Interviewer: The target is autophagy-related 8a (Atg8a), with this sequence: MKFQYKEEHAFEKRRAEGDKIRRKYPDRVPVIVEKAPKARIGDLDKKKYLVPSDLTVGQFYFLIRKRIHLRPEDALFFFVNNVIPPTSATMGSLYQEHHEEDYFLYIAYSDENVYGMAKIN

The starting binder is a nanobody: EVQLVESGGGLVQPGGSLRLSCTTSTSISDLYFIGWYRQAPGKQRELVASIIWGRNPQYADSMKGRFTISRDNARNTVFLEMNNLTTEDTAVYYCNAELLLANWDNVDYWGQGTQVTVSS

Co-folded model of the target and the binder:
């Protein structure tokens, strides 16, 4: 998956930041959240989040829906390594399995259940 | 930036009661943790009572049954009701909160504290 944050920031700078954050806040995980290509959904005003490790993916969905002002009927899907993570997983377990070498977890979001799919209408 | 303002402290006789308030500048629903700490002169700050998002209130063992933490989400306020106070409860009481979705620079915030004095 392609993230603008990686294009805009050098690997060594990202890794230094991620290492510092992980050491300072061991009970939280640093997450980069970006809109998937071609998604027709509201924008987040920030990409960088520091979330509790014991938060479930489902709880994180709720918080992101609130921040982009989604209505109850609006769809939201997360993608980690092109796979939709299970809602019962914790953000801590998701981070442990999928964090990158810069110590960030990268999550894309979309209104479609396939990464990079545009809505047909 | 979250601001926390404590109130309700004061002088009370042993056996008395006080209700502390902590008003937050953000919605209670944006907080992962909100709680009360206290610090007596010459002692380390200690957790008294707390609410973690999605969980029931928690209390330090010595405060169970005497202290109650509660919240009013509409007024962005958290309370600590303290009953059957003793001189050992004399301390500055601090409100502390952690954001659910924090910036990498600041996870938690502290109020300035409110003095509780239990004396005859």
């Amino acid at each position: 998956m392609k993230f603008q944050y990686k294009e805009e920031h050098a690997f060594e700078k990202r890794r230094a930041e991620g290492d510092k954050i992980r050491r300072k806040y061991p009970d939280r995980v640093p997450v980069i959240v970006e809109k998937a290509p071609k998604a027709r959904i509201g924008d987040l005003d920030k990409k960088k989040y520091l979330v509790p490790s014991d938060l479930t993916v489902g709880q994180f969905y709720f918080l992101i829906r609130k921040r982009i002002h989604l209505r109850p009927e609006d769809a939201l899907f997360f993608f980690v390594n092109n796979v939709i993570p299970p809602t019962s997983a914790t953000m801590g377990s998701l981070y442990q399995e999928h964090h990158e070498e810069d110590y960030f977890l990268y999550i894309a979001y979309s209104d479609e259940n396939v990464y990079g799919m545009a809505k047909i209408n | 930036e979250v601001q926390l303002v404590e109130s309700g402290g004061g002088l009370v006789q042993p056996g008395g009661s006080l209700r502390l308030s902590c008003t937050t500048s953000t919605s209670i629903s944006d907080l992962y943790f909100i709680g009360w700490y206290r610090q007596a002169p010459g002692k380390q700050r200690e957790l008294v009572a707390s609410i973690i998002w999605g969980r029931n209130p928690q209390y330090a063992d010595s405060m169970k049954g005497r202290f109650t933490i509660s919240r009013d989400n509409a007024r962005n306020t958290v309370f600590l009701e303290m009953n059957n106070l003793t001189t050992e409860d004399t301390a500055v009481y601090y409100c502390n909160a952690e954001l659910l979705l924090a910036n990498w620079d600041n996870v938690d915030y502290w109020g300035q504290g409110t003095q509780v004095t239990v004396s005859s």

Where do they meet?

Designer: The site runs from the target's Ile21 and Tyr25, across the strand holding Lys48 to Pro52, to a helix carrying Phe60, Leu63, Lys66 and Arg67. The nanobody uses all three CDR loops, chiefly CDR3. Numbering is sequential along each chain, not by an antibody scheme. All structures and outcomes here are computed, and real binding may differ.

Interviewer: Each step mutates the template, the best binder so far. What does p.Val107Ile do?

Designer: Val107 in CDR3 rests against the target's Tyr25 and Arg28. Predicted binding is stronger, so this becomes the template. Isoleucine keeps the same partners, and its extra carbon probably fills the space better, although binder Tyr32 loses a hydrogen bond to target Asp54.

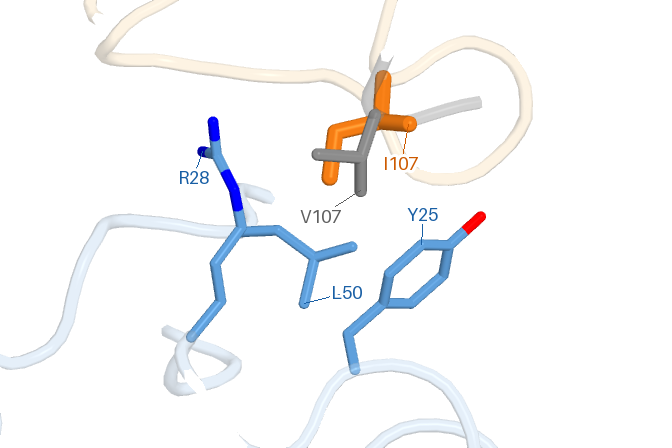
The p.Val107Ile mutation beside Tyr25, Arg28 and Leu50, with the old side chain gray, the new one orange and target residues blue. In every panel, a dashed line is a polar contact in that particular model; the text follows the consensus of the predictions, so the two can differ.

Interviewer: And p.Leu100Glu?

Designer: Leu100 in CDR3 touches target Pro52 and Leu63, and its backbone hydrogen-bonds to Arg28. The mutation weakens predicted binding and is dropped. No reliable pose emerges, but a charge plausibly suits those nonpolar neighbors poorly.

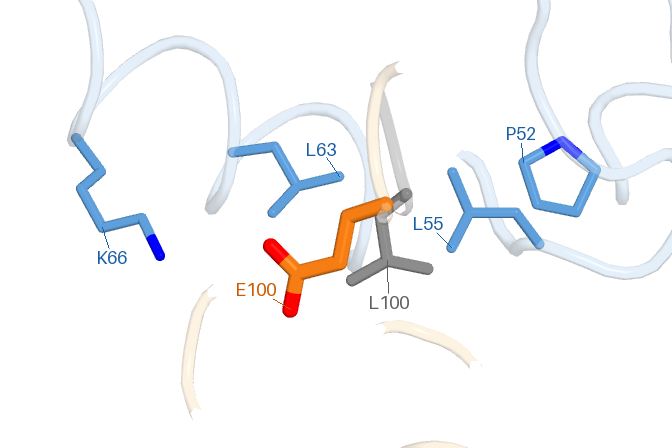
The p.Leu100Glu mutation with target Pro52, Leu55, Leu63 and Lys66.

Interviewer: What about p.Asn103Val, in the same loop?

Designer: Asn103 lies against target Lys46. With valine, predicted binding strengthens, and the template takes it. Val103 also reaches target Tyr49, binder Leu101 gains target Ile64, and binder Trp104 forms a backbone hydrogen bond with target Lys48. Valine favors an extended backbone, which may help the loop pair with the target's strand.

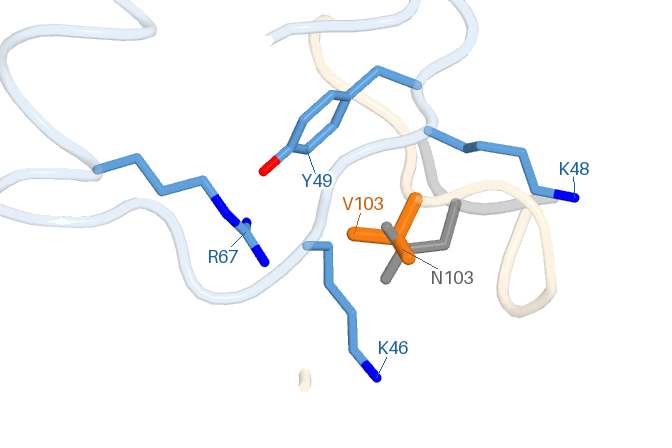
The p.Asn103Val mutation with target Lys46, Lys48, Tyr49 and Arg67.

Interviewer: How does p.Asp30Leu/p.Glu98Gln fare?

Designer: Both original residues form salt bridges, Asp30 in CDR1 with target Lys66 and Glu98 in CDR3 with target Arg28. Predicted binding is much stronger, and both mutations are kept. Leu30 packs against Lys66, while Gln98 hydrogen-bonds to Arg28. Binder Trp53 and Ala102 gain packing on target Pro52 and Leu50 respectively, though binder Trp104 leaves Leu50, and Leu99 and Leu100 lose their backbone bonds to Arg28. Neutral groups may cost less to strip of water, but neither mutation can be credited alone.

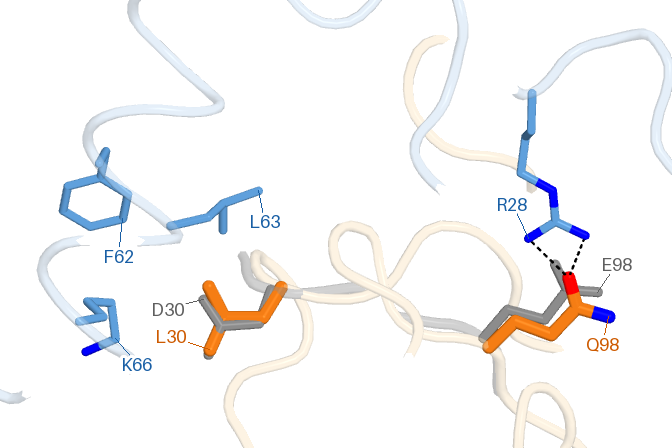
The p.Asp30Leu/p.Glu98Gln mutations with target Arg28, Phe62, Leu63 and Lys66.

Interviewer: Next is p.Leu30Phe/p.Leu100Thr.

Designer: Leu30 contacts target Lys66, and Leu100 covers target Pro52 and Leu63. The pair is predicted to bind more weakly, so both leucines stay. Phe30 spreads over Leu63, Lys66 and Arg67, while Thr100 trades Pro52 for Leu55 and regains the backbone bond to Arg28. CDR1 adds hydrogen bonds, but binder Tyr32 and Trp53 lose packing. That lost packing may outweigh the gains, with either mutation potentially responsible.

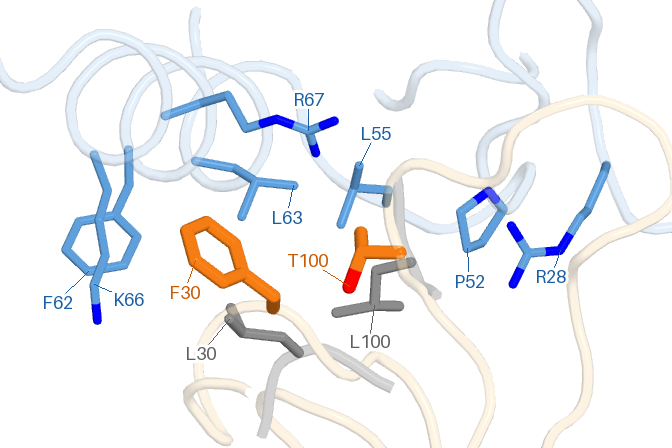
The p.Leu30Phe/p.Leu100Thr mutations with target Arg28, Pro52, Leu55, Phe62, Leu63, Lys66 and Arg67.

Interviewer: What happens with p.Gln58Glu?

Designer: Gln58 in CDR2 has no lasting contact with the target. Predicted binding hardly moves, and the template stands. Glutamate finds no partner either, so its charge probably sits too far away to matter.

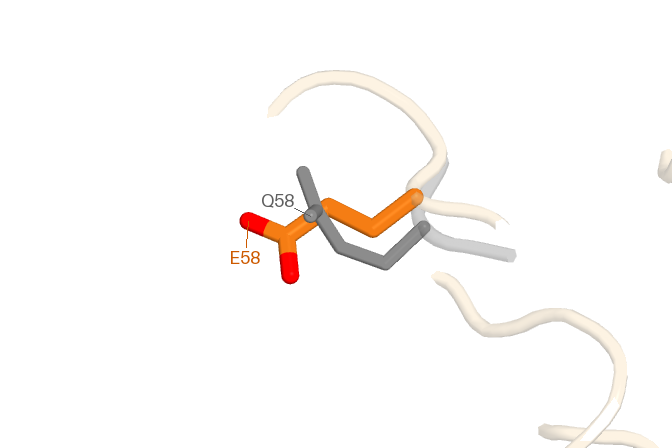
The p.Gln58Glu mutation, with no target residue near enough to draw.

Interviewer: And p.Leu30Tyr?

Designer: Leu30 still leans on target Lys66. The prediction is for similar binding, so leucine remains. Tyrosine touches target Leu63 as well, without evident benefit. Since a ring is tolerated here, Thr100 becomes the likelier cause of the earlier pair's setback, though that is indirect evidence.

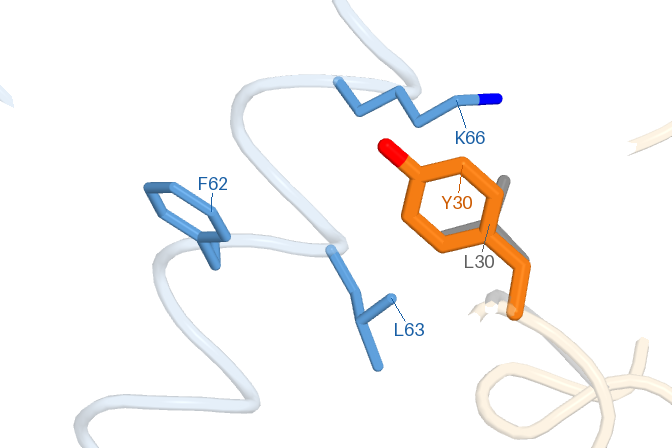
The p.Leu30Tyr mutation with target Phe62, Leu63 and Lys66.

Interviewer: What does p.Ile107Trp bring?

Designer: Ile107 now touches the target at Tyr25. Predicted binding becomes far weaker, and the mutation is discarded. The pose is too uncertain to read contacts from. Perhaps a space that accepts valine and favors isoleucine cannot hold tryptophan's double ring.

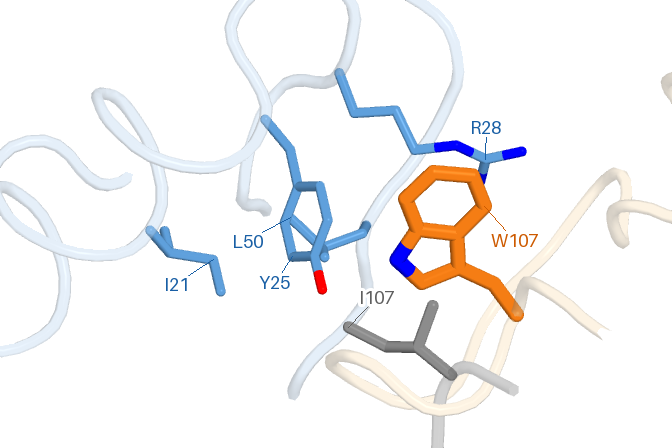
The p.Ile107Trp mutation with target Ile21, Tyr25, Arg28 and Leu50.

Interviewer: How about p.Arg55Lys in CDR2?

Designer: Arg55 began in a salt bridge with target Asp54, but has no consistent partner in this template. Predicted binding is essentially unchanged, and arginine stays. Lysine keeps the charge and also forms nothing steady, so there seems little to gain or lose.

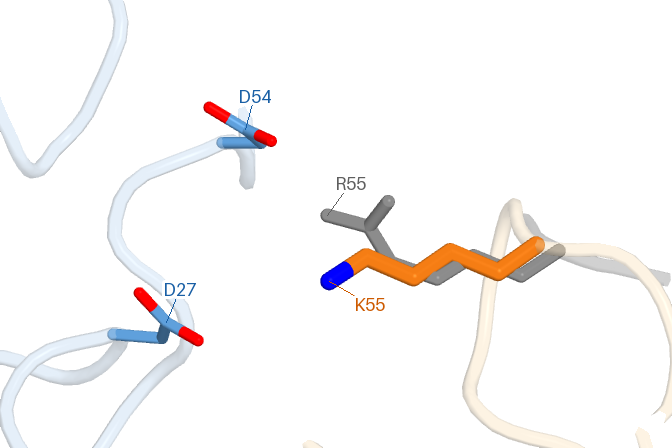
The p.Arg55Lys mutation with target Asp27 and Asp54.

Interviewer: What follows from p.Trp104Ile?

Designer: Trp104 in CDR3 contacts the target's Glu17, Ile21, Pro30, Lys48 and Phe104, with a backbone bond to Lys48. Stronger binding is predicted, making this the new template. Isoleucine keeps that bond and the packing on Ile21, Pro30 and Lys48, exchanging Glu17 and Phe104 for Tyr49 and Leu50. Binder Asp105 gains a salt bridge to Lys48, though it also nears the like-charged Glu17, and binder Ala102 stops packing on Leu50. The smaller side chain may let the loop settle closer to the strand.

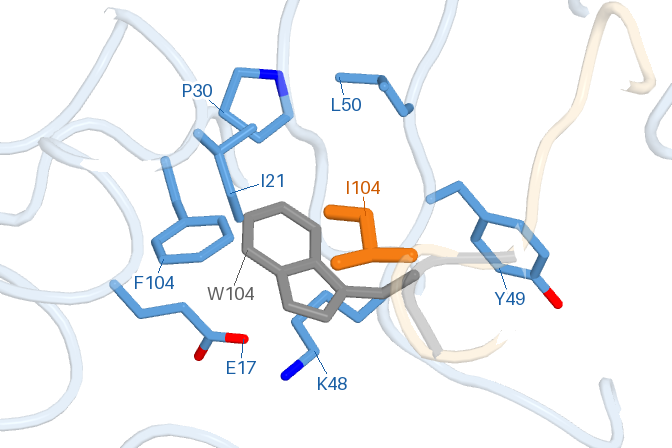
The p.Trp104Ile mutation with target Glu17, Ile21, Pro30, Lys48, Tyr49, Leu50 and Phe104.

Interviewer: Then p.Leu100Asp?

Designer: Leu100 sits on target Pro52 and Leu63. This step weakens predicted binding sharply and is not kept. As with glutamate, the model cannot place the binder with confidence. Both results suggest that this nonpolar patch resists burying a carboxylate.

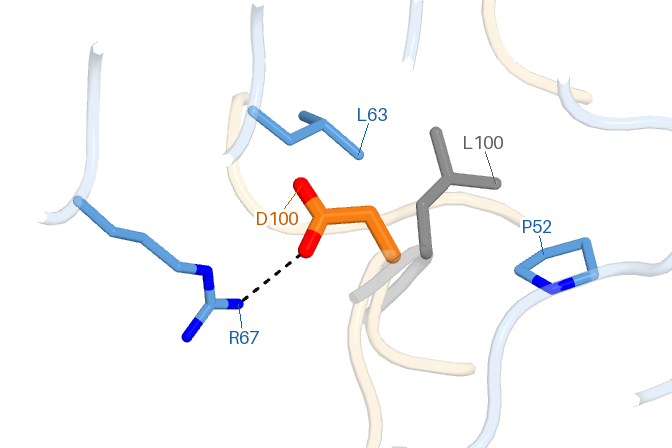
The p.Leu100Asp mutation with target Pro52, Leu63 and Arg67.

Interviewer: What about p.Trp53Arg/p.Val103Asp?

Designer: Trp53 in CDR2 lies over target Pro52, Asp54 and Leu55, and Val103 meets target Lys46 and Tyr49. Predicted binding stays about level, so neither mutation is adopted. Arg53 forms a salt bridge with Asp54 and a hydrogen bond to target Gln59. Asp103 keeps only Lys46, while binder Leu101 gains a backbone bond to target Arg67. The new polar contacts may roughly replace the lost packing.

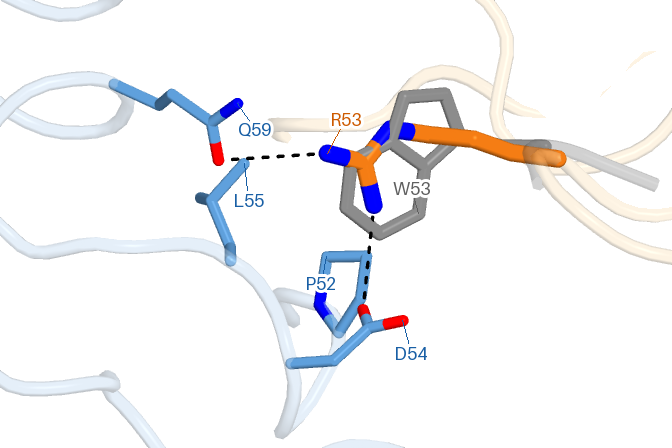
The p.Trp53Arg mutation with target Pro52, Asp54, Leu55 and Gln59.

Interviewer: And p.Val103Asp by itself?

Designer: Val103 again starts against target Lys46 and Tyr49. There is no appreciable change in predicted binding, and valine is retained. Tyr49 is lost and the bond from binder Leu101 to target Arg67 reappears, apparently an even trade. This implies that Arg53 is roughly neutral too, and that valine's advantage over asparagine is not simply a need for a nonpolar group.

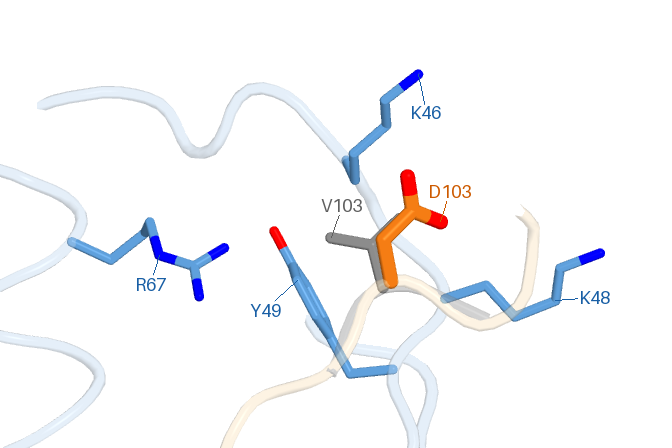
The p.Val103Asp mutation with target Lys46, Lys48, Tyr49 and Arg67.

Interviewer: What does p.Tyr32Ile do?

Designer: Tyr32 in CDR1 packs against target Arg28 and Pro52. Predicted binding comes out weaker, so the template keeps tyrosine. Isoleucine touches the same residues, but binder Leu100 loses target Leu63. The ring may help hold Leu100 in place.

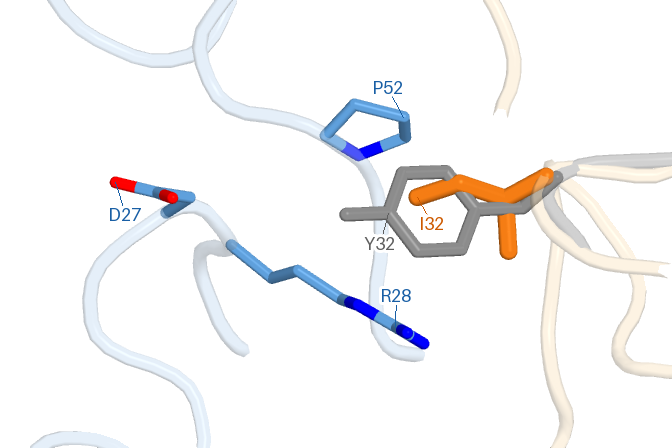
The p.Tyr32Ile mutation with target Asp27, Arg28 and Pro52.

Interviewer: And p.Leu101Val?

Designer: Leu101 in CDR3 nestles among the target's Tyr49, Phe60, Leu63, Ile64 and Arg67. Binding is predicted to be much the same, and leucine stays. Valine gives up Ile64 and Arg67 but adds Val51, while binder Glu1 approaches the like-charged target Asp45. The pocket seems to accept either branched nonpolar side chain.

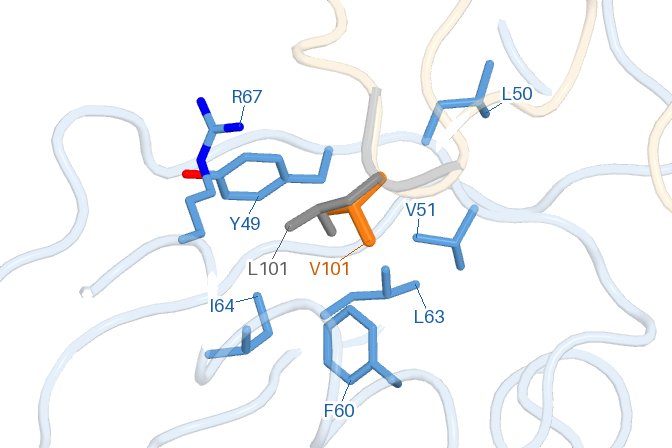
The p.Leu101Val mutation with target Tyr49, Leu50, Val51, Phe60, Leu63, Ile64 and Arg67.

Interviewer: Which design comes out best overall?

Designer: The template carrying p.Asp30Leu/p.Glu98Gln/p.Asn103Val/p.Trp104Ile/p.Val107Ile. Its predicted binding is much stronger than the starting nanobody's, and its interface is modelled with confidence.

Its sequence is: EVQLVESGGGLVQPGGSLRLSCTTSTSISLLYFIGWYRQAPGKQRELVASIIWGRNPQYADSMKGRFTISRDNARNTVFLEMNNLTTEDTAVYYCNAQLLLAVIDNIDYWGQGTQVTVSS

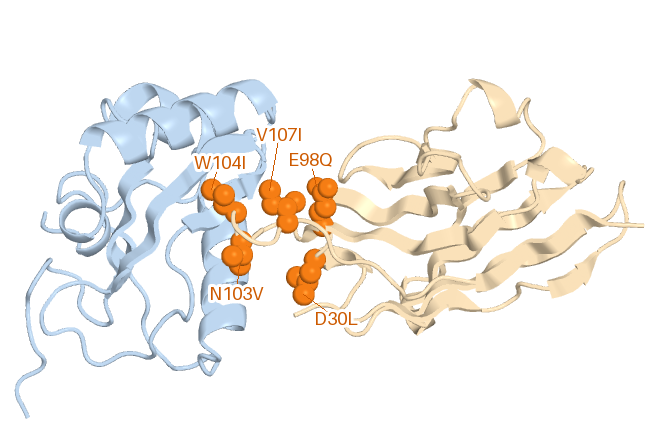
The whole final complex, with the target pale blue, the binder pale orange and side chains that differ from the start as orange spheres.

Interviewer: So what does this target want from a binder?

Designer: The predictions favor a CDR3 that pairs its backbone with the target's strand, binder Ala102 to Leu50 and binder Ile104 to Lys48, with branched nonpolar side chains on either side. They favor leucine at 100 over target Pro52 and Leu63, leucine or valine at 101 in the pocket by Tyr49 and Phe60, isoleucine at 104 by Ile21 and Pro30, and isoleucine at 107 against Tyr25. Valine or aspartate serves at 103.

Around that core, they favor tyrosine at 32, and the neutral pair of Leu30 and Gln98 facing target Lys66 and Arg28, with tyrosine also acceptable at 30. Binder positions 53, 55 and 58 appear tolerant of the changes tried. The things to avoid are acids at 100, tryptophan's bulk at 107 and, less severely, at 104, and assuming that a basic target residue needs an acidic partner.